# Mutating an antibody Fv against a nucleotidyltransferase domain

The target was a nucleotidyltransferase domain-containing protein from Gammaproteobacteria, possibly a single domain of it. The site spanned several strands and the helices and loops around them.

Target sequence: MSISHSQSTAETSSANLALARQIIFDKFKGYSVQVYLFGSHARGNARPTSDIDVGILPAEPLPIGLLAEVRDALFESTIPVNIDLVNLSQTDESFKQHILQEAIVWFD

Starting Fv: VH: QVQLVQSGAEVKKPGSSVKVSCKASGYDFEFSGMHWVRQAPGQGLEWIGVIFPYSDKTAYNQKFKGRATITADKSTSTAYMELSSLRSEDTAVYYCARLNNYLEGGIIEIMVWGQGTLVTVSS VL: QIQLTQSPSSLSASVGDRVTITCSASSSVLLLYWYQQKPGKAPKAWIYKASNLASGVPSRFSGSGSGTDYTLTISSLQPEDFATYYCQQLGLLSYTFGGGTKVEIK

The two are predicted to dock like this:
Amino acid sequence: MSISHSQSTAETSSANLALARQIIFDKFKGYSVQVYLFGSHARGNARPTSDIDVGILPAEPLPIGLLAEVRDALFESTIPVNIDLVNLSQTDESFKQHILQEAIVWFD
Amino acid sequence: QVQLVQSGAEVKKPGSSVKVSCKASGYDFEFSGMHWVRQAPGQGLEWIGVIFPYSDKTAYNQKFKGRATITADKSTSTAYMELSSLRSEDTAVYYCARLNNYLEGGIIEIMVWGQGTLVTVSS
Amino acid sequence: QIQLTQSPSSLSASVGDRVTITCSASSSVLLLYWYQQKPGKAPKAWIYKASNLASGVPSRFSGSGSGTDYTLTISSLQPEDFATYYCQQLGLLSYTFGGGTKVEIK
């Protein structure tokens, strides 16, 4: 690696985030859903091994099994960290609001 | 960098229609909804509606239901807002706007506005 | 549809005053933003996610709140701060704006 430690780490994390975003986007094509990055990556204090935390807010019920398909696609990808995919419509309001205050909109 | 460039000012007669365009650059057009907002002279901001380009789904402020039509052309990264049955109270500056939500493109979560399009409705 | 009520609709203040503007929502909002607008200009993003200052916004500005009640505060008003301030919510299928608060010179 010819890149400095901090720059290489940031570039690798950005590539993982971009790939995760694209996989999730492609799986949710045709559905009305807002997708958010939250957790340490959204707060800006993630380590290279940090989980990628993703929140989903569907505007309409999603087909049964769709989230499992998305999780499978993420698991089969080249992304080397865990990706936690949370349906925020199924969490309590206090938790959802806490998450959304720190979250970054990935797509809507 | 994200840019939204709108079509030029228009003068229209009551009862006619106007179609304003908004060409986007500097981001993947499909990742973000394109909102339309207007402001009549001396008045506040008023949300008209939104289109989500990847699904072509739209939502409208009920005040404009039946008169506003928002569309998008993904091949040109351009959104359009058409307002029909124009009245003098539709005289306003019309803005397109989107939330900058691309994590790798710099500052995230800041609304990006087009330059505005003045539509004047007069006899 | 979430309704946003800003208070006051206008205020007069002197340079150096502490100014507080409120935005009350009819139900809990997902994301709340503040904009500054000067006459003849497009609105500028000012505060995002209730409390984060946009780039270039002076530190005398602050935002706070959660759920239905939000505030924008200017700790010491400056001549360039005379403008109209709007709150905005981002929902699943809509944006909604408050009616605005015009801050004027006393």

Structures and outcomes alike were computed, not measured, with each effect reflecting how a structure prediction rated the interface. Binder residues carry H: for the heavy chain or L: for the light chain, and unprefixed residues belong to the target. Numbering is sequential along each chain and follows no antibody scheme. Each candidate was made from the incumbent, the best design up to that point, and compared with it.

## CDR-L1 and CDR-H1

L:L31V shortened a CDR-L1 leucine that only grazed Y36 and L100. The candidate was a poorer predicted binder than the starting design and could not be placed reliably on the target. Such light contacts explained little, though leucine may have supported the loop in a way that the β-branched valine could not.

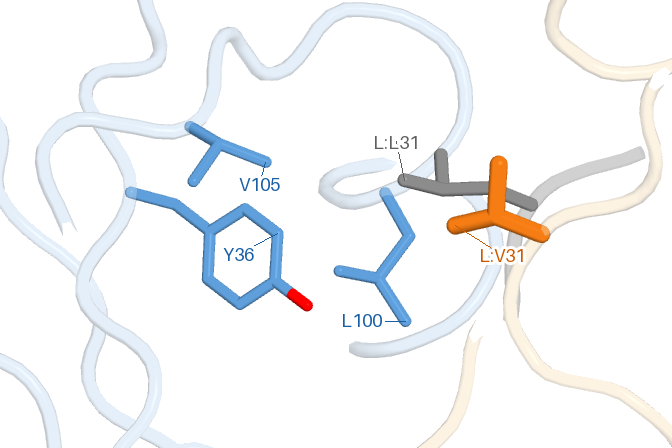
L:L31V near Y36, L100 and V105, with the old side chain in gray, the new one in orange and target residues in blue. These views use one predicted model apiece and draw its polar contacts as dashes; only those that persist from model to model count as bonds in the text.

L:S28R put a long, positively charged side chain in place of a CDR-L1 serine that had no consistent contact with the target. The mutation was predicted to weaken binding, and the pose became uncertain. No lost contact accounted for this, so the cost may have come from arginine's bulk or charge.

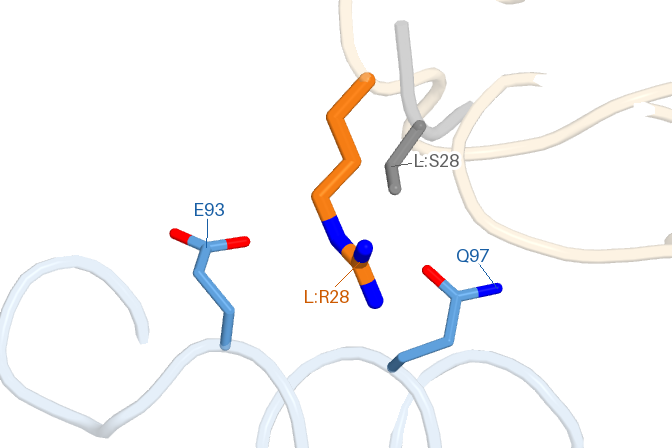
L:S28R with target residues E93 and Q97.

H:F31H changed the CDR-H1 ring that lay against R21, F25 and F107. Predicted binding fell, and no dependable complex emerged. Two phenylalanines and the aliphatic stem of an arginine offer a largely nonpolar surface, which probably suited a phenyl ring better than the smaller, more polar imidazole.

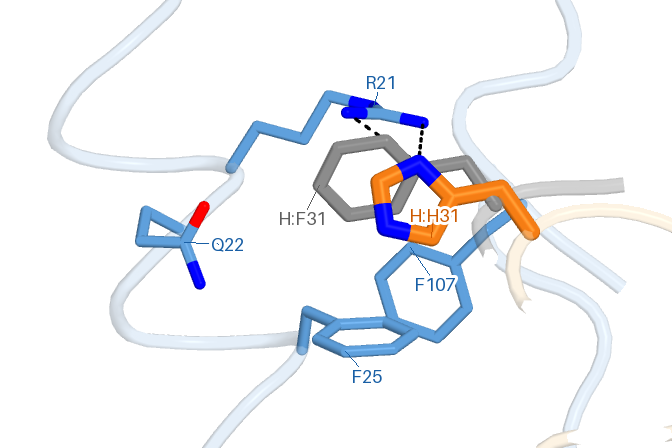
H:F31H among R21, Q22, F25 and F107.

L:L30N made a polar residue of the CDR-L1 leucine resting on L57 and L100. Predicted binding was essentially unchanged, and the mutation was not kept. The asparagine still touched L100 and, having given up L57, hydrogen-bonded to K96. The polar contact may have roughly repaid the lost hydrophobic one.

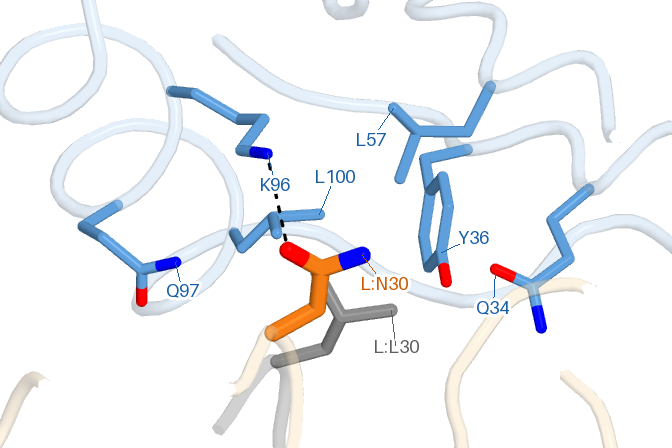
L:L30N and its target neighbors, including L57, K96 and L100.

## Around D108, V105 and the edges of the site

H:G33H added a side chain to a CDR-H1 glycine whose backbone hydrogen-bonded to D108. This made a poorer predicted binder, with no trustworthy placement on the target. Glycine lets a partner come close to the main chain, and a ring here probably obstructed that approach or altered the loop.

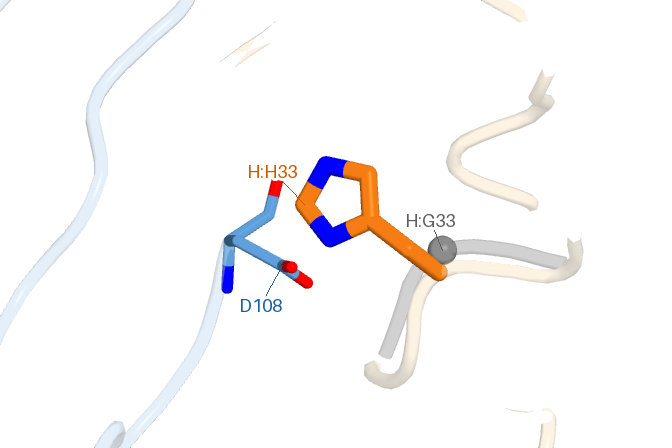
H:G33H beside D108, overlaid on the earlier design's pose.

H:F52N replaced the CDR-H2 phenylalanine lying against D108 with a small amide. Binding was predicted to weaken, and the arrangement of the complex was left in doubt. Although asparagine can hydrogen-bond to a carboxylate, the broad packing surface of the ring seemed to matter more.

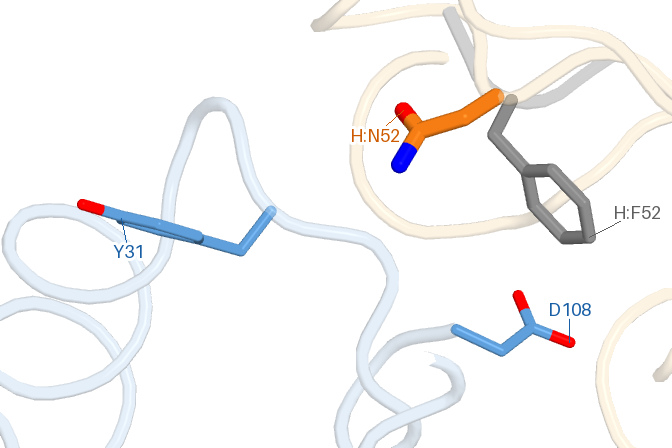
H:F52N shown with Y31 and D108.

H:L99Y enlarged the CDR-H3 leucine that met V105. The candidate fell behind the incumbent in predicted binding and had no well-defined pose. Leucine and valine form a compact aliphatic contact, which may have left too little room for a rigid phenol ring.

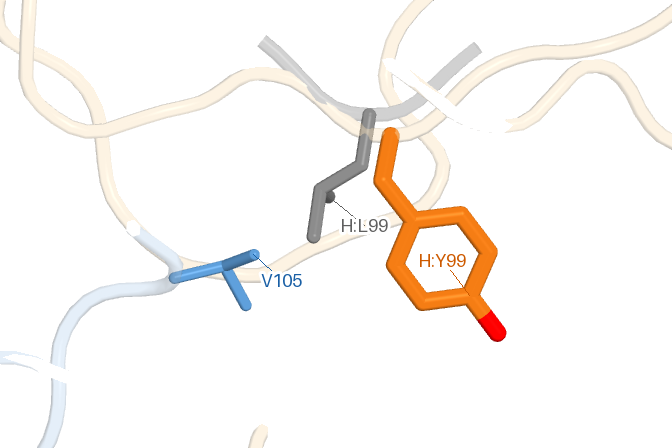
H:L99Y next to V105.

H:K57S substituted serine for the CDR-H2 lysine that formed a salt bridge with E60. The result was a poorer predicted binder whose new contacts could not be assigned. Serine has neither the charge nor the reach of lysine, so loss of the ion pair was the likeliest cause.

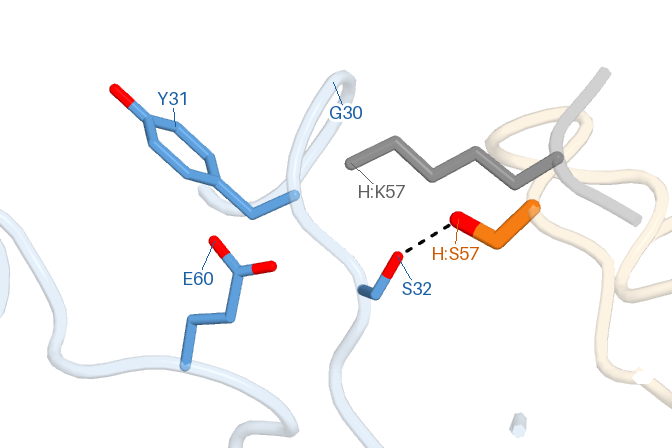
H:K57S with G30, Y31, S32 and E60.

L:S28M placed a flexible, uncharged side chain at the CDR-L1 serine that lacked a regular target partner. It was predicted to weaken binding and gave no reliable pose. Since methionine and arginine both did this, charge alone was an unlikely explanation. The loop may have favored a small polar residue, though the contacts did not show why.

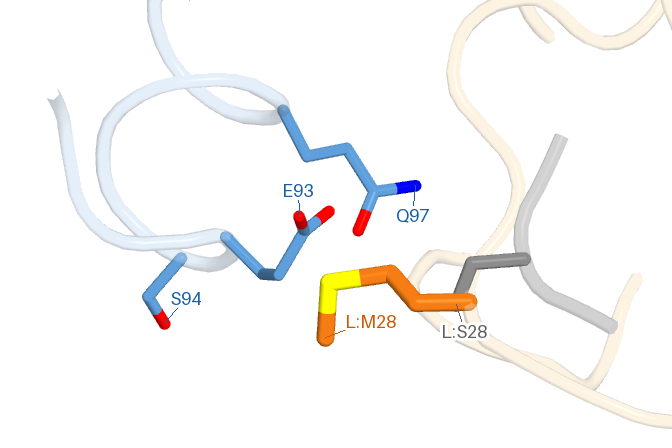
L:S28M in the vicinity of E93, S94 and Q97.

H:S32V altered a CDR-H1 serine in marginal contact with D108. Modelled binding declined, leaving the starting design as the incumbent. The candidate's placement was uncertain, but a branched nonpolar residue could have disturbed the stretch that presented H:F31 and H:G33 to the target.

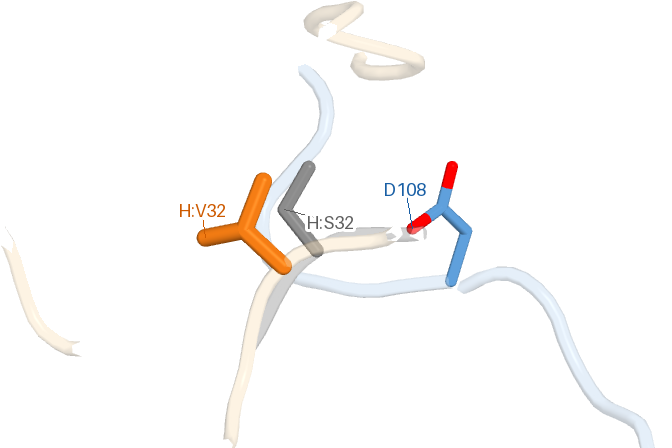
H:S32V superimposed on the earlier design's pose, with D108 drawn.

## The CDR3 loops and CDR-H2

H:N101V put valine in place of a CDR-H3 asparagine that hydrogen-bonded to R21 and touched V105. The candidate was a far better predicted binder and became the incumbent, so later candidates inherited the mutation. Valine gave up the R21 bond and nestled against V105 and W106. Elsewhere, H:Y54 gained a hydrogen bond to the V33 backbone and contact with F107, while H:L103 reached A18. A compact hydrophobic residue apparently suited this nonpolar strand and may have let the neighboring loops seat more closely.

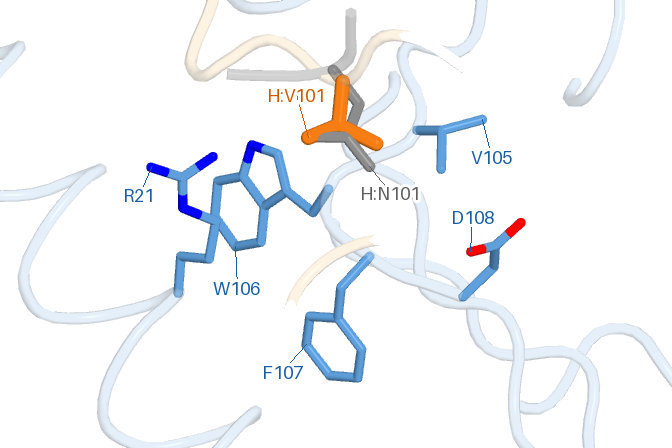
H:N101V with R21, V105, W106, F107 and D108.

L:G91R introduced arginine at a CDR-L3 glycine whose main chain hydrogen-bonded to Q34. Predicted binding dropped sharply relative to the new incumbent, and no credible pose remained. As at H:G33, a large side chain probably could not fit where the backbone itself met the target.

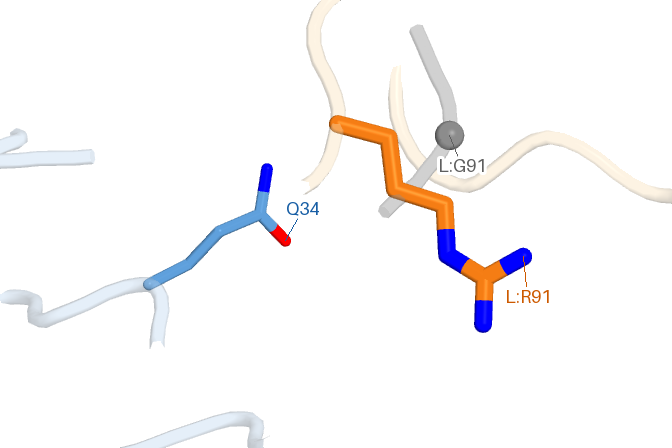
L:G91R beside Q34.

H:F52H exchanged the CDR-H2 phenyl ring against D108 for an imidazole. This was a far poorer predicted binder, without a settled position on the target. Taken with the asparagine result, it suggested that the position depended on phenylalanine's size and nonpolar character, and that aromaticity alone was insufficient.

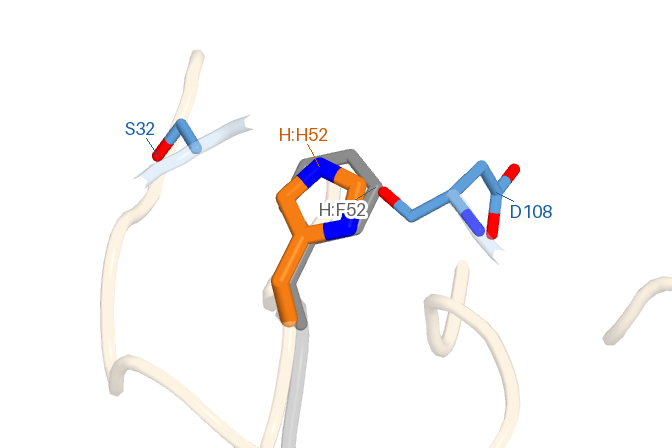
H:F52H shown with S32 and D108.

H:S55G removed the side chain of a CDR-H2 serine that sat against G30 and Y31. The mutation was predicted to weaken binding greatly, and the complex became ill-defined. Besides removing a small contact surface, glycine may have loosened the turn that held the adjacent H:Y54 in place.

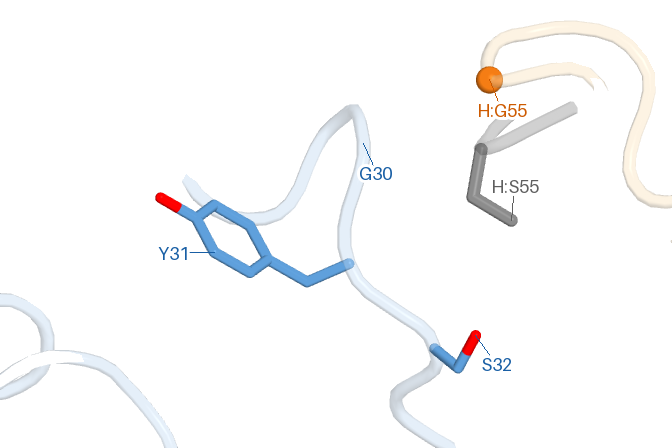
H:S55G alongside G30, Y31 and S32.

## The I104–F107 strand and CDR-L3

H:E109S shortened and neutralized a CDR-H3 glutamate that hydrogen-bonded to the V105 backbone. Predicted binding stayed about level, and the incumbent was retained. Serine preserved that bond and also lay against V105, while L:K49 gained a hydrogen bond to the Q101 backbone. The negative charge thus seemed dispensable, with a small hydroxyl serving about as well.

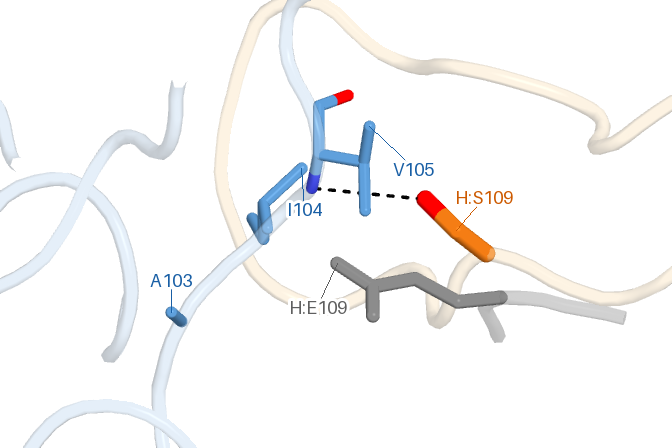
H:E109S with A103, I104 and V105.

H:V101I added one carbon to the CDR-H3 valine in contact with V105 and W106. The candidate was a far poorer predicted binder. Isoleucine made no lasting target contact. H:Y54 picked up K29 but lost its hydrogen bonds to the V33 and D108 backbones, along with its packing against D108. Hydrophobicity alone therefore seemed not to explain valine's advantage over asparagine. The fit was probably tight enough that extra bulk shifted the heavy chain.

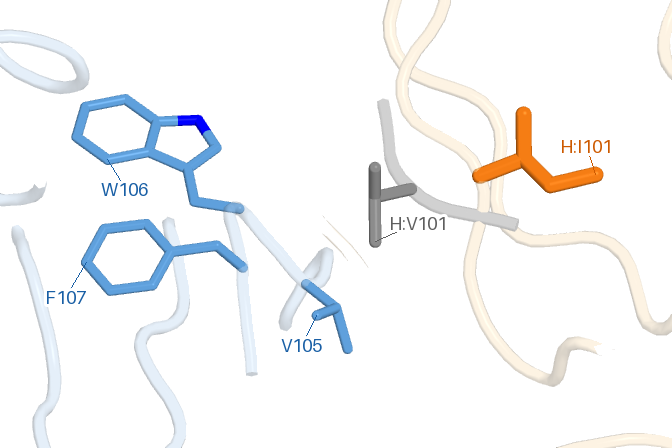
H:V101I near V105, W106 and F107.

H:E109Q converted the glutamate bonded to the V105 backbone into its neutral amide. It was predicted to strengthen binding, and H:N101V+H:E109Q became the incumbent. Glutamine kept the bond and lay along I104 and V105, and the L:K49 backbone gained a hydrogen bond to Q101. In exchange, H:Y54 lost its bond to the V33 backbone, H:V101 its contact with V105, and H:Y102 its main-chain pairing with V105. Because serine had brought no gain, the benefit probably required both neutrality and enough length to cover the strand.

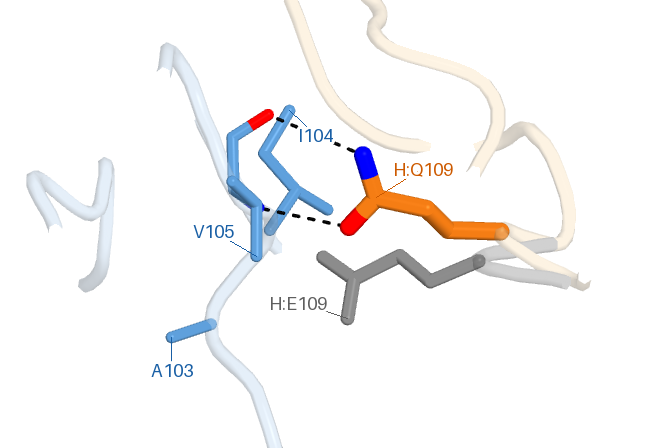
H:E109Q beside A103, I104 and V105.

L:L90W placed a large indole at a CDR-L3 leucine that had no persistent contact with the target. The candidate was a better predicted binder and replaced the incumbent. Tryptophan likewise stayed off the target, but new hydrogen bonds joined the L:L30 backbone to Q97 and L:Y95 to Q34. The effect was presumably indirect, perhaps through packing within the Fv that adjusted the light-chain loops.

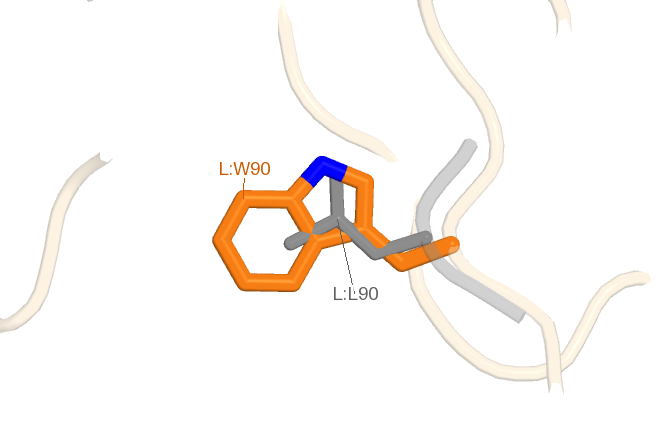
L:L90W, with no target residue near enough to be drawn.

## The whole interface

The best design overall was H:N101V+H:E109Q+L:L90W, a far better predicted binder than the starting Fv, with a confidently modelled interface.

Final Fv: VH: QVQLVQSGAEVKKPGSSVKVSCKASGYDFEFSGMHWVRQAPGQGLEWIGVIFPYSDKTAYNQKFKGRATITADKSTSTAYMELSSLRSEDTAVYYCARLNVYLEGGIIQIMVWGQGTLVTVSS VL: QIQLTQSPSSLSASVGDRVTITCSASSSVLLLYWYQQKPGKAPKAWIYKASNLASGVPSRFSGSGSGTDYTLTISSLQPEDFATYYCQQWGLLSYTFGGGTKVEIK

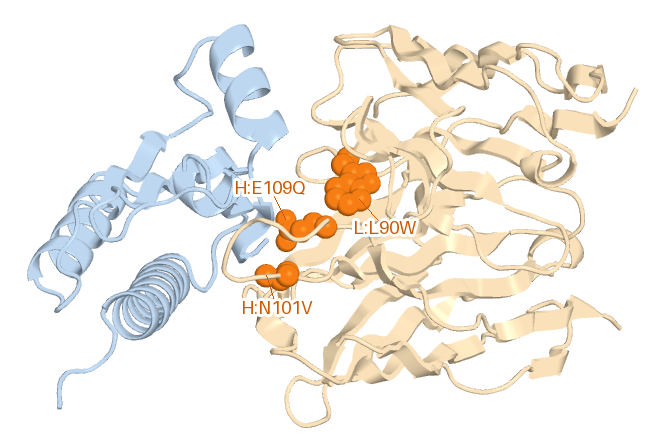
The final complex, with the target in pale blue, the binder in pale orange and side chains that differ from the start as orange spheres.

The predictions favored close, uncharged packing along the I104–F107 strand. That meant leucine at H:99 against V105, a compact valine at H:101 against W106, and glutamine at H:109 covering I104 and V105 while bonding to the backbone. In the final model, H:L103 also met S14, L17 and A18, and H:Y54 lay against F25, F107 and D108, although neither position was varied.

Around that strand, the models preferred phenylalanine at H:31 for the R21, F25 and F107 patch and at H:52 against D108. They also favored serine at H:55 and a lysine at H:57 to pair with E60. Glycine was preferred at H:33 and L:91, where the binder's main chain bonded to D108 and Q34, respectively. In the light chain, L:30 accepted either leucine or asparagine, and tryptophan at L:90 helped without steady target contact.

The predictions argued against bulky replacements for those glycines, polar substitutes for the phenylalanines, and loss of the salt bridge or the H:S55 side chain. They also disfavored extra bulk at H:99 and H:101, where even the step from valine to isoleucine was costly. Positions with little or no target contact were not free to vary either, since the original residues at L:28, L:31 and H:32 were favored over every replacement tried.